Fitting an antibody to an acidic protein surface

How do you grip a surface that mixes acidic side chains with exposed tyrosine and methionine? Carboxylates are costly to pull out of water unless they find a partner, while rings and greasy chains call for a cover of matching shape. That is the problem posed by our target, a DUF5666 domain-containing protein from Ectothiorhodospiraceae.

The target sequence is: MRGTVTLFNSEDGVAAVETEHGEFTVLGIMDDDAVAVGDIITGDLESLDYQVMNNETRGVSLSVYVEDTELPLEEAEQKLQ

The starting antibody Fv is: VH: QVQLQESGPGLVKPSETLSLTCTVSGFPVSLFSLHWVRQAPGKGLEWLGVIRSKGRTYYNTPFTSRLTISVDTSKNQFSLKLSSVTAADTAVYYCARLYGGNFDHWGQGTLVTVSS VL: EIVLTQSPDFQSVTPKEKVTITCRASQSVFLALHWYQQKPDQSPKLLIKHISTLASGIPSRFSGSGSGTDFTLTINSLEAEDAATYYCQQSFGKQKTFGQGTKLEIK

Here is the predicted structure of the unmutated complex.
């Protein structure tokens, strides 16, 4: 599954990824300097907890903690505040 | 300001149910992963379980038959019930928020003593 | 269940010394390893997340390293306020676990 990083809180290291389904996955990024808004992420964006995904834009693997999936934008925004 | 505060009776009789509440401010309880962790006197930290957004729960294996975690969104609180307690359940009980894979905010903790 | 084993259990230390605490996981936890400080009569406080990233407001004398199953917390120049118990914790599994703790006391 493919998604685009739409929001990123660099202080907390938490990103919101808009999936192909138009829903949002919120994930904690464990790798330093591994994500920016606009990056393309591939992986299991609909499963919770620890996942290994890929940042296709940067050509790197990502260790992430999937906090929540299948969110509307408003809830994803609240989680990144 | 994110804050978590535990409350409940400090003394519980054996075989009864331990019941605690965590009052949360600074974020809606319905949107975050909220955990209970305990610490027996002089011992280490023991993870008990979680309630996630949308009400999903997952409990530490030894507690699956005795533990219930629930949320009250109208009061911005979440709760722990631990049934059939013994002296081994005497501990400081913490509520905590897990965010981005780690526990970023903790309550002050509340001591619960299980004694006759 | 993922078991985290810390070493040592207890260490008496002198101010300004370098202190090293280890955490060994029973299986790889990748980057999902975090460190907490707990002072007497206080709740735990996040020190380090994701092996090596300092939490907000944590002094630079604290650092973390490791990979796979072996992890280290280092205090480069110990201060008196660093007397506390330190815990590692993993979030790789659905079931979160903590190490048994390492207590540091000042000589």
């Amino acid at each position: 599954m493919r998604g685009t990083v739409t929001l990123f809180n660099s202080e907390d290291g938490v990103a919101a990824v808009e999936t192909e389904h138009g829903e949002f996955t919120v994930l904690g990024i464990m790798d330093d300097d591994a994500v920016a808004v606009g990056d393309i992420i591939t992986g299991d964006l609909e499963s919770l907890d620890y996942q290994v995904m890929n940042n296709e834009t940067r050509g790197v693997s990502l260790s992430v903690y999937v906090e929540d999936t299948e969110l509307p934008l408003e809830e994803a925004e609240q989680k990144l505040q | 300001q994110v804050q978590l505060q535990e409350s409940g009776p400090g003394l519980v009789k054996p075989s009864e149910t331990l019941s605690l509440t965590c009052t949360v401010s600074g974020f809606p309880v319905s949107l975050f992963s909220l955990h209970w962790v305990r610490q027996a006197p002089g011992k280490g930290l023991e993870w008990l379980g979680v309630i996630r957004s949308k009400g999903r729960t997952y409990y530490n294996t030894p507690f699956t038959s005795r533990l219930t975690i629930s949320v009250d969104t109208s009061k911005n609180q979440f709760s722990l019930k631990l049934s059939s307690v013994t002296a081994a359940d005497t501990a400081v009980y913490y509520c905590a928020r897990l965010y981005g894979g780690n526990f970023d905010h903790w309550g002050q903790g509340t001591l619960v003593t299980v004694s006759s | 269940e993922i078991v985290l084993t810390q070493s040592p259990d207890f260490q008496s230390v002198t101010p300004k010394e370098k202190v090293t605490i280890t955490c060994r996981a029973s299986q790889s936890v990748f980057l999902a390893l975090h460190w907490y400080q707990q002072k007497p009569d206080q709740s735990p406080k996040l020190l380090i997340k994701h092996i090596s990233t300092l939490a907000s407001g944590i002094p630079s004398r604290f650092s973390g390293s490791g990979s796979g199953t072996d992890f280290t917390l280092t205090i480069n120049s110990l201060e008196a306020e660093d007397a506390a118990t330190y815990y590692c914790q993993q979030s790789f599994g659905k079931q979160k676990t903590f190490g048994q703790g390492t207590k540091l006391e000042i000589k």

Binder residues carry the prefix VH or VL, and target residues have none. Numbering runs sequentially along each chain, without an antibody scheme. Every structure and outcome here comes from comparing computed predictions, and none is measured. Each round mutates the best design so far, the incumbent.

Is a variant with VH R56→K, VH Y99→W and VH G100→D predicted to improve on the starting design? No, it is a large step backward. Beforehand, VH Y99 in CDR-H3 rests against D12, V14 and K79 and hydrogen-bonds to the K79 backbone. VH G100 grazes V14, G28, Y65 and E67, and VH R56 just reaches L48. The variant cannot be placed reliably. A bulkier ring or a new acid near E67 could be responsible, but this round cannot separate the mutations.

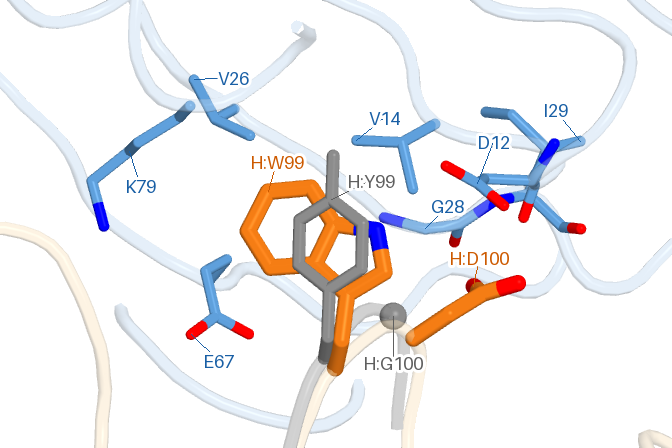
VH Y99→W and VH G100→D are laid onto the earlier pose near D12, V14, E67 and K79, with old side chains gray, new ones orange and target residues blue. These views use one predicted model apiece and draw its polar contacts as dashes; a bond that most other predictions lack is treated as absent in the text.

Would VL F30→D be expected to raise or lower binding? Raise it, most likely, and this variant becomes the incumbent. The CDR-L1 phenylalanine simply leans on Y50. Aspartate keeps that contact and adds hydrogen bonds to Y50 and S63, which suggests that these hydroxyl-bearing residues reward an acceptor more than a ring.

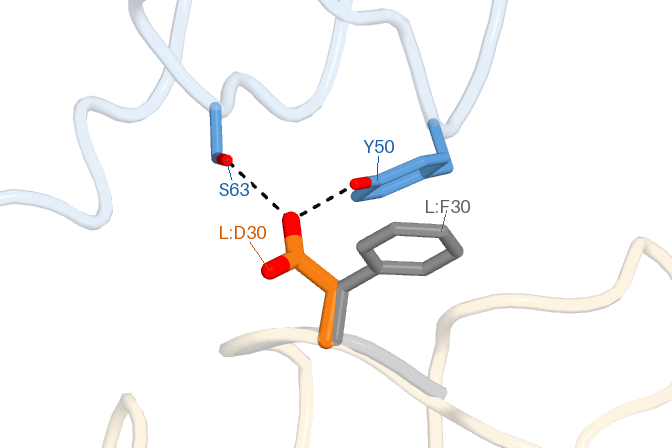
VL F30→D is shown beside Y50 and S63.

Could VL S91→N weaken the interaction? That is unlikely: predicted binding stays similar, and serine is kept. Both side chains lie against Y65 from CDR-L3. VH R52 gains a hydrogen bond to that tyrosine while VL K96 stops resting on it, so the changes may cancel.

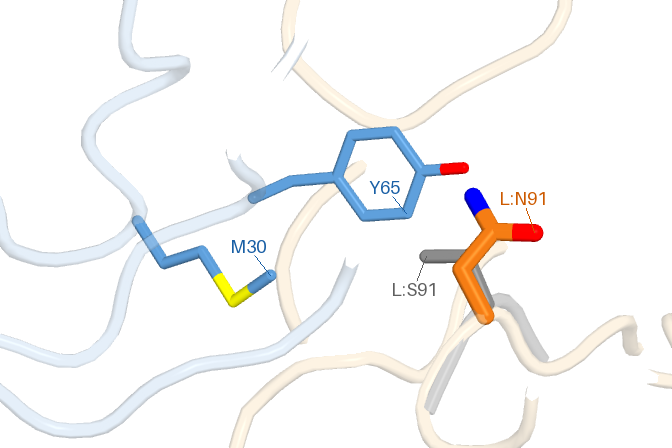
VL S91→N is shown with M30 and Y65.

Is the VL D30→T version a better binder than the incumbent? No, it is predicted to be much poorer. Threonine still touches and hydrogen-bonds to Y50 but drops the bond to S63. Also lost are the VL K94 salt bridge to D49, the VL S91 contact with Y65 and the VH R52 bond to the E67 backbone. A carboxylate seems able to span Y50 and S63 as neither threonine nor phenylalanine does.

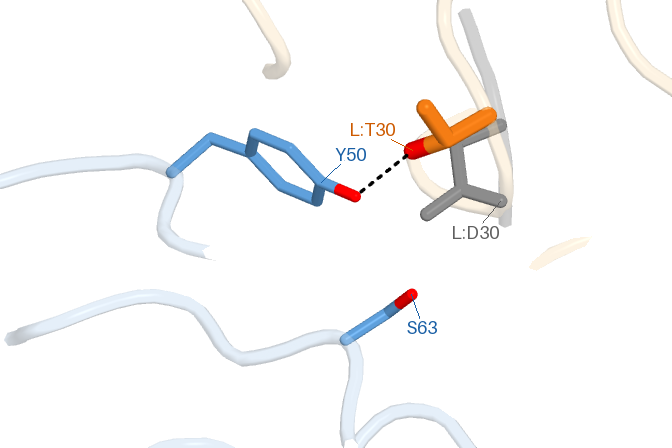
VL D30→T is shown beside Y50 and S63.

How does VL L31→I compare with the incumbent? It is predicted to underperform badly. This CDR-L1 leucine fits against M30, D31 and S63, whereas isoleucine reaches only M30 and S63. The side chains are isomers, so shape is the likely cause: branching next to the backbone may crowd the loop or shorten the reach toward D31.

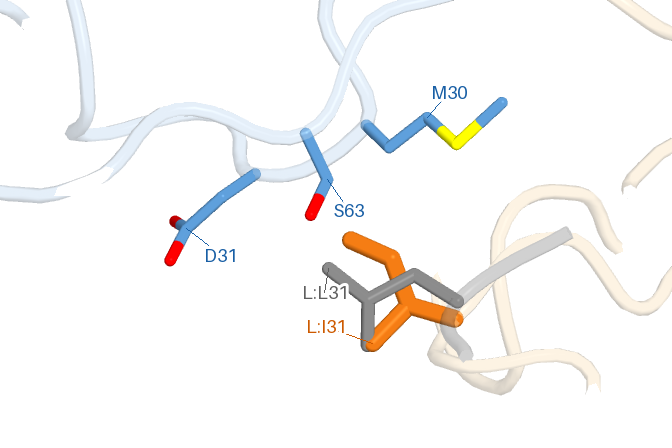
VL L31→I is shown with M30, D31 and S63.

Is VL A32→Y predicted to be an improvement? No, it is a major setback. The alanine, also in CDR-L1, sits against M30, and with tyrosine no dependable binding arrangement emerges. A space that suits a methyl group probably cannot take a ring.

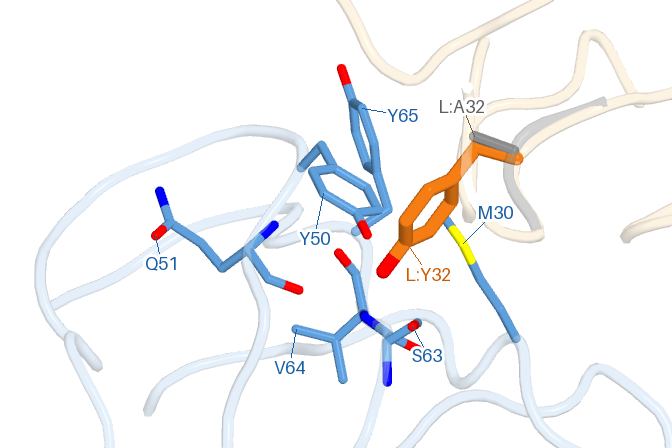
VL A32→Y is laid onto the earlier pose near M30, Y50, S63 and Y65.

Would VH L31→F, VH K54→R and VL S91→R together raise or lower expected binding? Lower it, and by a lot. In the incumbent, VH L31 lies on the helix residues E75 and Q78 and bonds through its backbone to K79. VH K54 bonds to the T69 backbone, and VL S91 touches Y65. The variant's position is too uncertain to read contacts from. Every replacement is larger, so crowding is plausible, but none can be singled out.

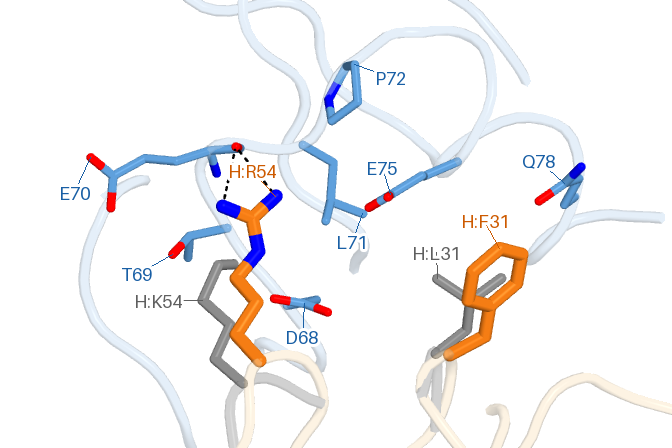
VH L31→F and VH K54→R are shown near D68, T69, E75 and Q78.

Could VH R52→K weaken the interaction? Yes, it is predicted to. The CDR-H2 arginine lies along L48, forms a salt bridge with D49 and hydrogen-bonds to the E67 backbone. Lysine keeps the salt bridge and finds a bond to Y65, but gives up L48 and E67. Charge alone seems a poor substitute for arginine's broad, flat head.

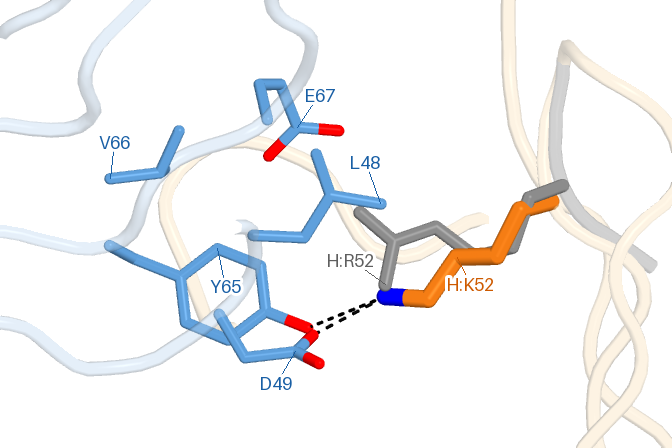
VH R52→K is shown with L48, D49, Y65 and E67.

Does VH Y99→R make a better binder? Yes, it is predicted to, and it joins VL D30 in the incumbent. Like tyrosine, arginine rests on D12 and V14 and bonds to the K79 backbone. It no longer lies against K79, but adds salt bridges to D12 and E67. Pairing with these acids apparently outweighs both that loss and the loss of the VH R52 bond to the E67 backbone.

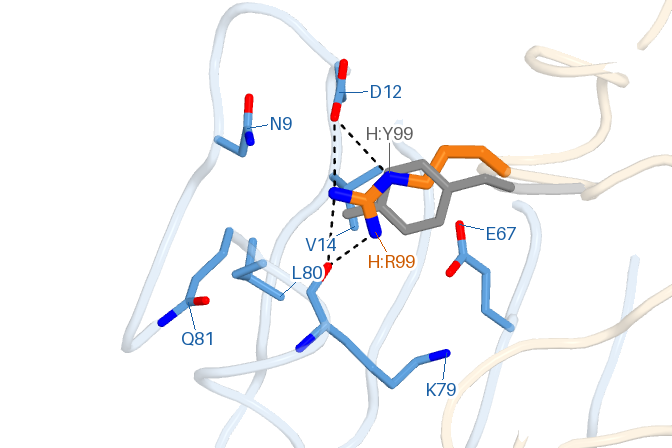
VH Y99→R is shown among D12, V14, E67 and K79.

How does VH G101→L fare against the incumbent? Its predicted binding falls far short. This CDR-H3 glycine only skims Y65, while leucine presses on M30 and Y65. VH gains polar contacts elsewhere, including a salt bridge from VH K54 to D68, but VL L31 leaves S63, VL S91 leaves Y65 and VL K49 loses its bond to the D12 backbone. Leucine may act as a wedge that lifts VL away.

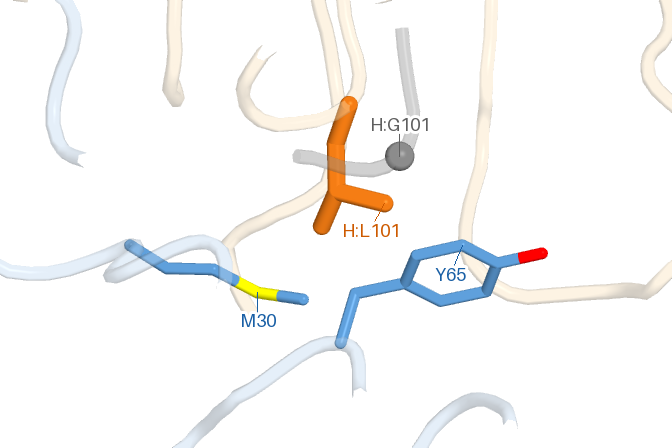
VH G101→L is shown beside M30 and Y65.

Is the combination of VH L98→I, VH G101→A and VL F92→Y predicted to be an improvement? Yes, and all three are carried forward. VH I98 stays on Y65 and VL Y92 stays on Y50, as their predecessors do, while VH A101 settles against M30 and Y65. VL H50 gains a bond to the M30 backbone, and VL K96 trades a hydrogen bond to Y65 for a salt bridge to D49. Alanine may fill a gap that leucine overfills, though the gain belongs to the set.

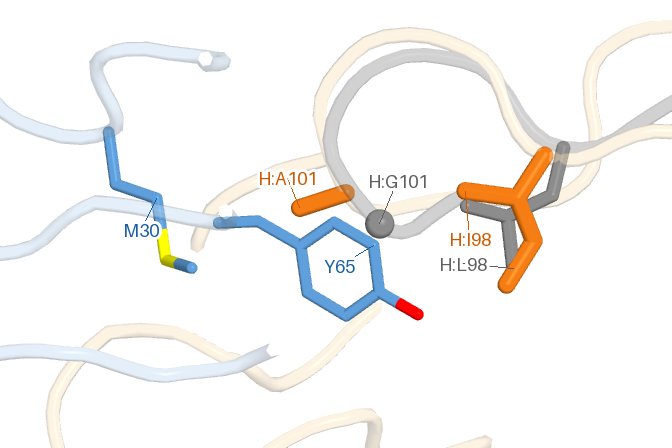
VH G101→A and VH L98→I are shown with M30 and Y65.

Would VH G100→T be expected to raise or lower binding? Neither, so glycine stays. Both residues bond to E67 through the backbone. Threonine adds contact with G28, but VH R99 shifts from D12 to a salt bridge with E67, and VL S91 leaves Y65. It looks like an even exchange.

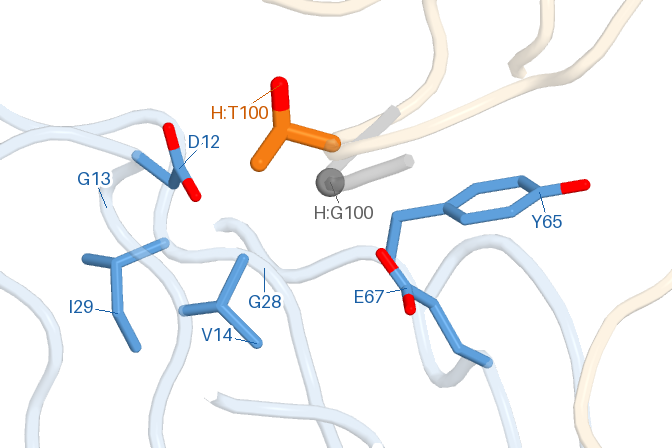
VH G100→T is shown near D12, G28, Y65 and E67.

Could VH L31→Y weaken the interaction? Probably not: modelled binding is similar, and leucine remains. Tyrosine keeps the Q78 contact but loses E75 and the backbone bond to K79. VH F32 also leaves K79 and VH K54 leaves T69, while VH R52 gains bonds to Y65 and E67, and VH S53 gains one to D68. CDR-H2 may be compensating for a looser CDR-H1.

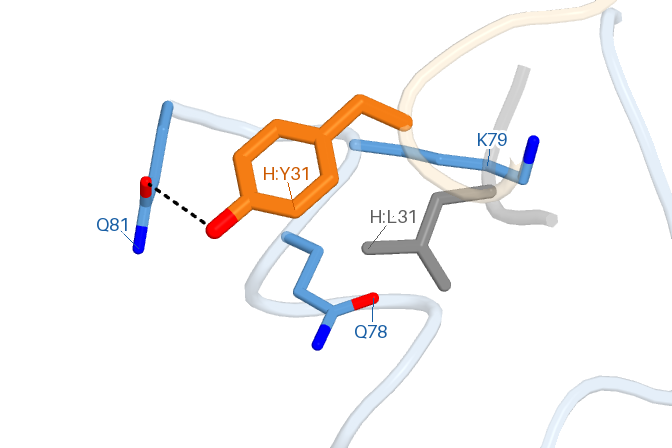
VH L31→Y is shown near Q78, K79 and Q81, with the old binder laid onto the new pose.

Is the VH F32→L version a better binder? No, the two are predicted to be on par, and the incumbent stands. Phenylalanine lies against K79, which leucine hardly reaches. VH R52 and VH S53 gain the same bonds as in the previous round, and VH K54 again loses T69. The ring's contact with the helix appears dispensable.

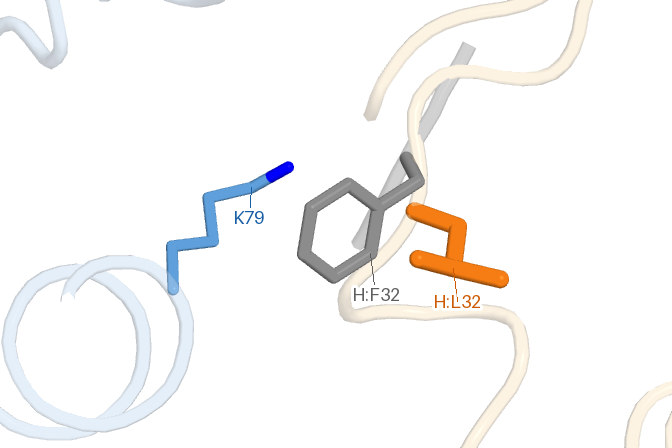
VH F32→L is shown beside K79.

How does VL H50→R affect the binder? It is predicted to match the incumbent, so histidine is retained. Both CDR-L2 residues touch M30 and bond to its backbone, and arginine adds a salt bridge to D32. CDR-H2 gains hydrogen bonds on balance, but VL L31 leaves D31 and VH F32 leaves K79. A new ion pair may be worth little when other contacts give way.

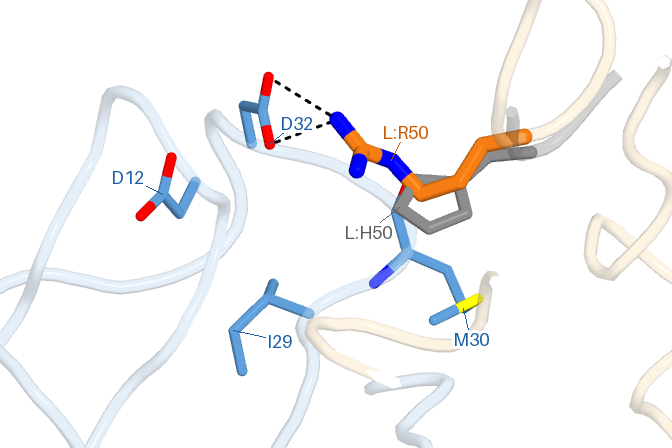
VL H50→R is shown with D12, I29, M30 and D32.

Is VL L31→K predicted to improve on the incumbent? No, it is roughly equal and is not adopted. Lysine keeps the M30 and D31 contacts and forms a salt bridge with D31, but loses S63, while VL H50 loses its bond to the M30 backbone. Recall that isoleucine keeps S63 and loses D31. Together they suggest that reaching D31, or avoiding a branch near the backbone, matters more than greasiness.

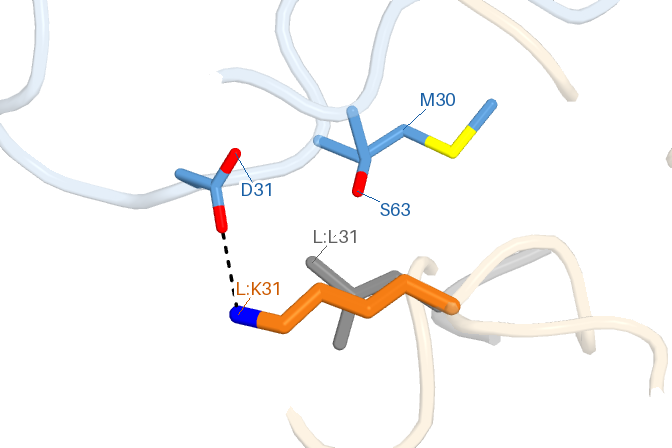
VL L31→K is shown with M30, D31 and S63.

Would VH A101→D be expected to raise or lower binding? Lower it, most likely. Aspartate still meets M30 and Y65, but VH I98 and VL S91 come off Y65, and VL K96 loses its salt bridge to D49. A carboxylate is probably costly to bury against this largely nonpolar patch.

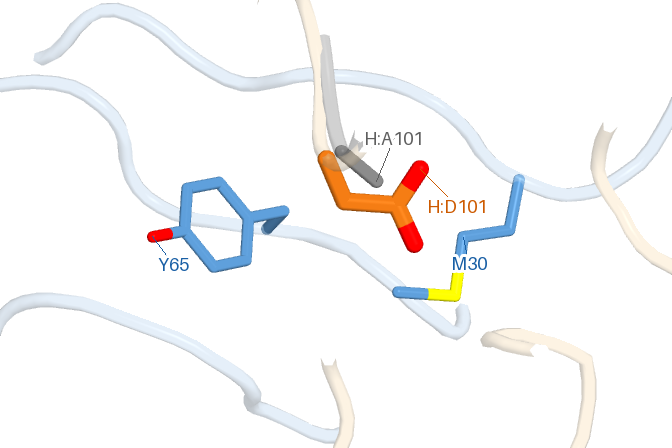
VH A101→D is shown beside M30 and Y65.

Could VL S91→E weaken the interaction? Yes, the predicted weakening is severe. The contacts do not explain it: glutamate touches Y65 as serine does, and VH K54 and VH A101 even gain contacts. Since neutral asparagine is tolerated, extra length or a negative charge facing an acidic target may be the trouble.

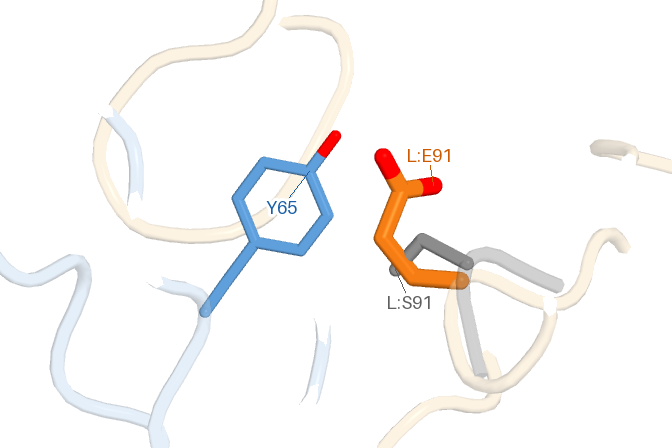
VL S91→E is shown beside Y65.

The best design overall carries VH L98→I, VH Y99→R, VH G101→A, VL F30→D and VL F92→Y. It is predicted to bind far better than the start, and its interface is modelled with confidence.

Its sequence is: VH: QVQLQESGPGLVKPSETLSLTCTVSGFPVSLFSLHWVRQAPGKGLEWLGVIRSKGRTYYNTPFTSRLTISVDTSKNQFSLKLSSVTAADTAVYYCARIRGANFDHWGQGTLVTVSS VL: EIVLTQSPDFQSVTPKEKVTITCRASQSVDLALHWYQQKPDQSPKLLIKHISTLASGIPSRFSGSGSGTDFTLTINSLEAEDAATYYCQQSYGKQKTFGQGTKLEIK

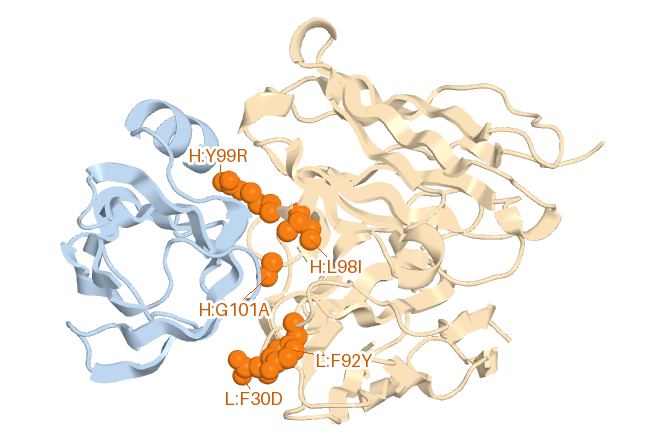
The whole final complex has the target in pale blue and the binder in pale orange, with side chains that differ from the start as orange spheres.

So what does this target want? The predictions favor charges with specific partners: arginine at VH 99 beside D12 and E67, arginine at VH 52 across L48 and D49, and aspartate at VL 30 linking Y50 and S63. VL K94 and VL K96 also pair with D49, though neither is tested by mutation. Around M30 and Y65, the favored design uses small, neutral residues at VL 32, VL 91 and VH 101, flanked by VH I98 and by a leucine at VL 31, where lysine does about as well. The helix contacts at VH 31 and VH 32 look more forgiving.

The predictions argue against bulk at VL 32 or VH 101, acids at VL 91 or VH 101, threonine at VL 30, and the seemingly mild swaps to isoleucine at VL 31 or lysine at VH 52. Nor do they reward every added positive charge, acidic as the target is. They favor a snug cover over M30 and Y65, surrounded by well-placed polar partners.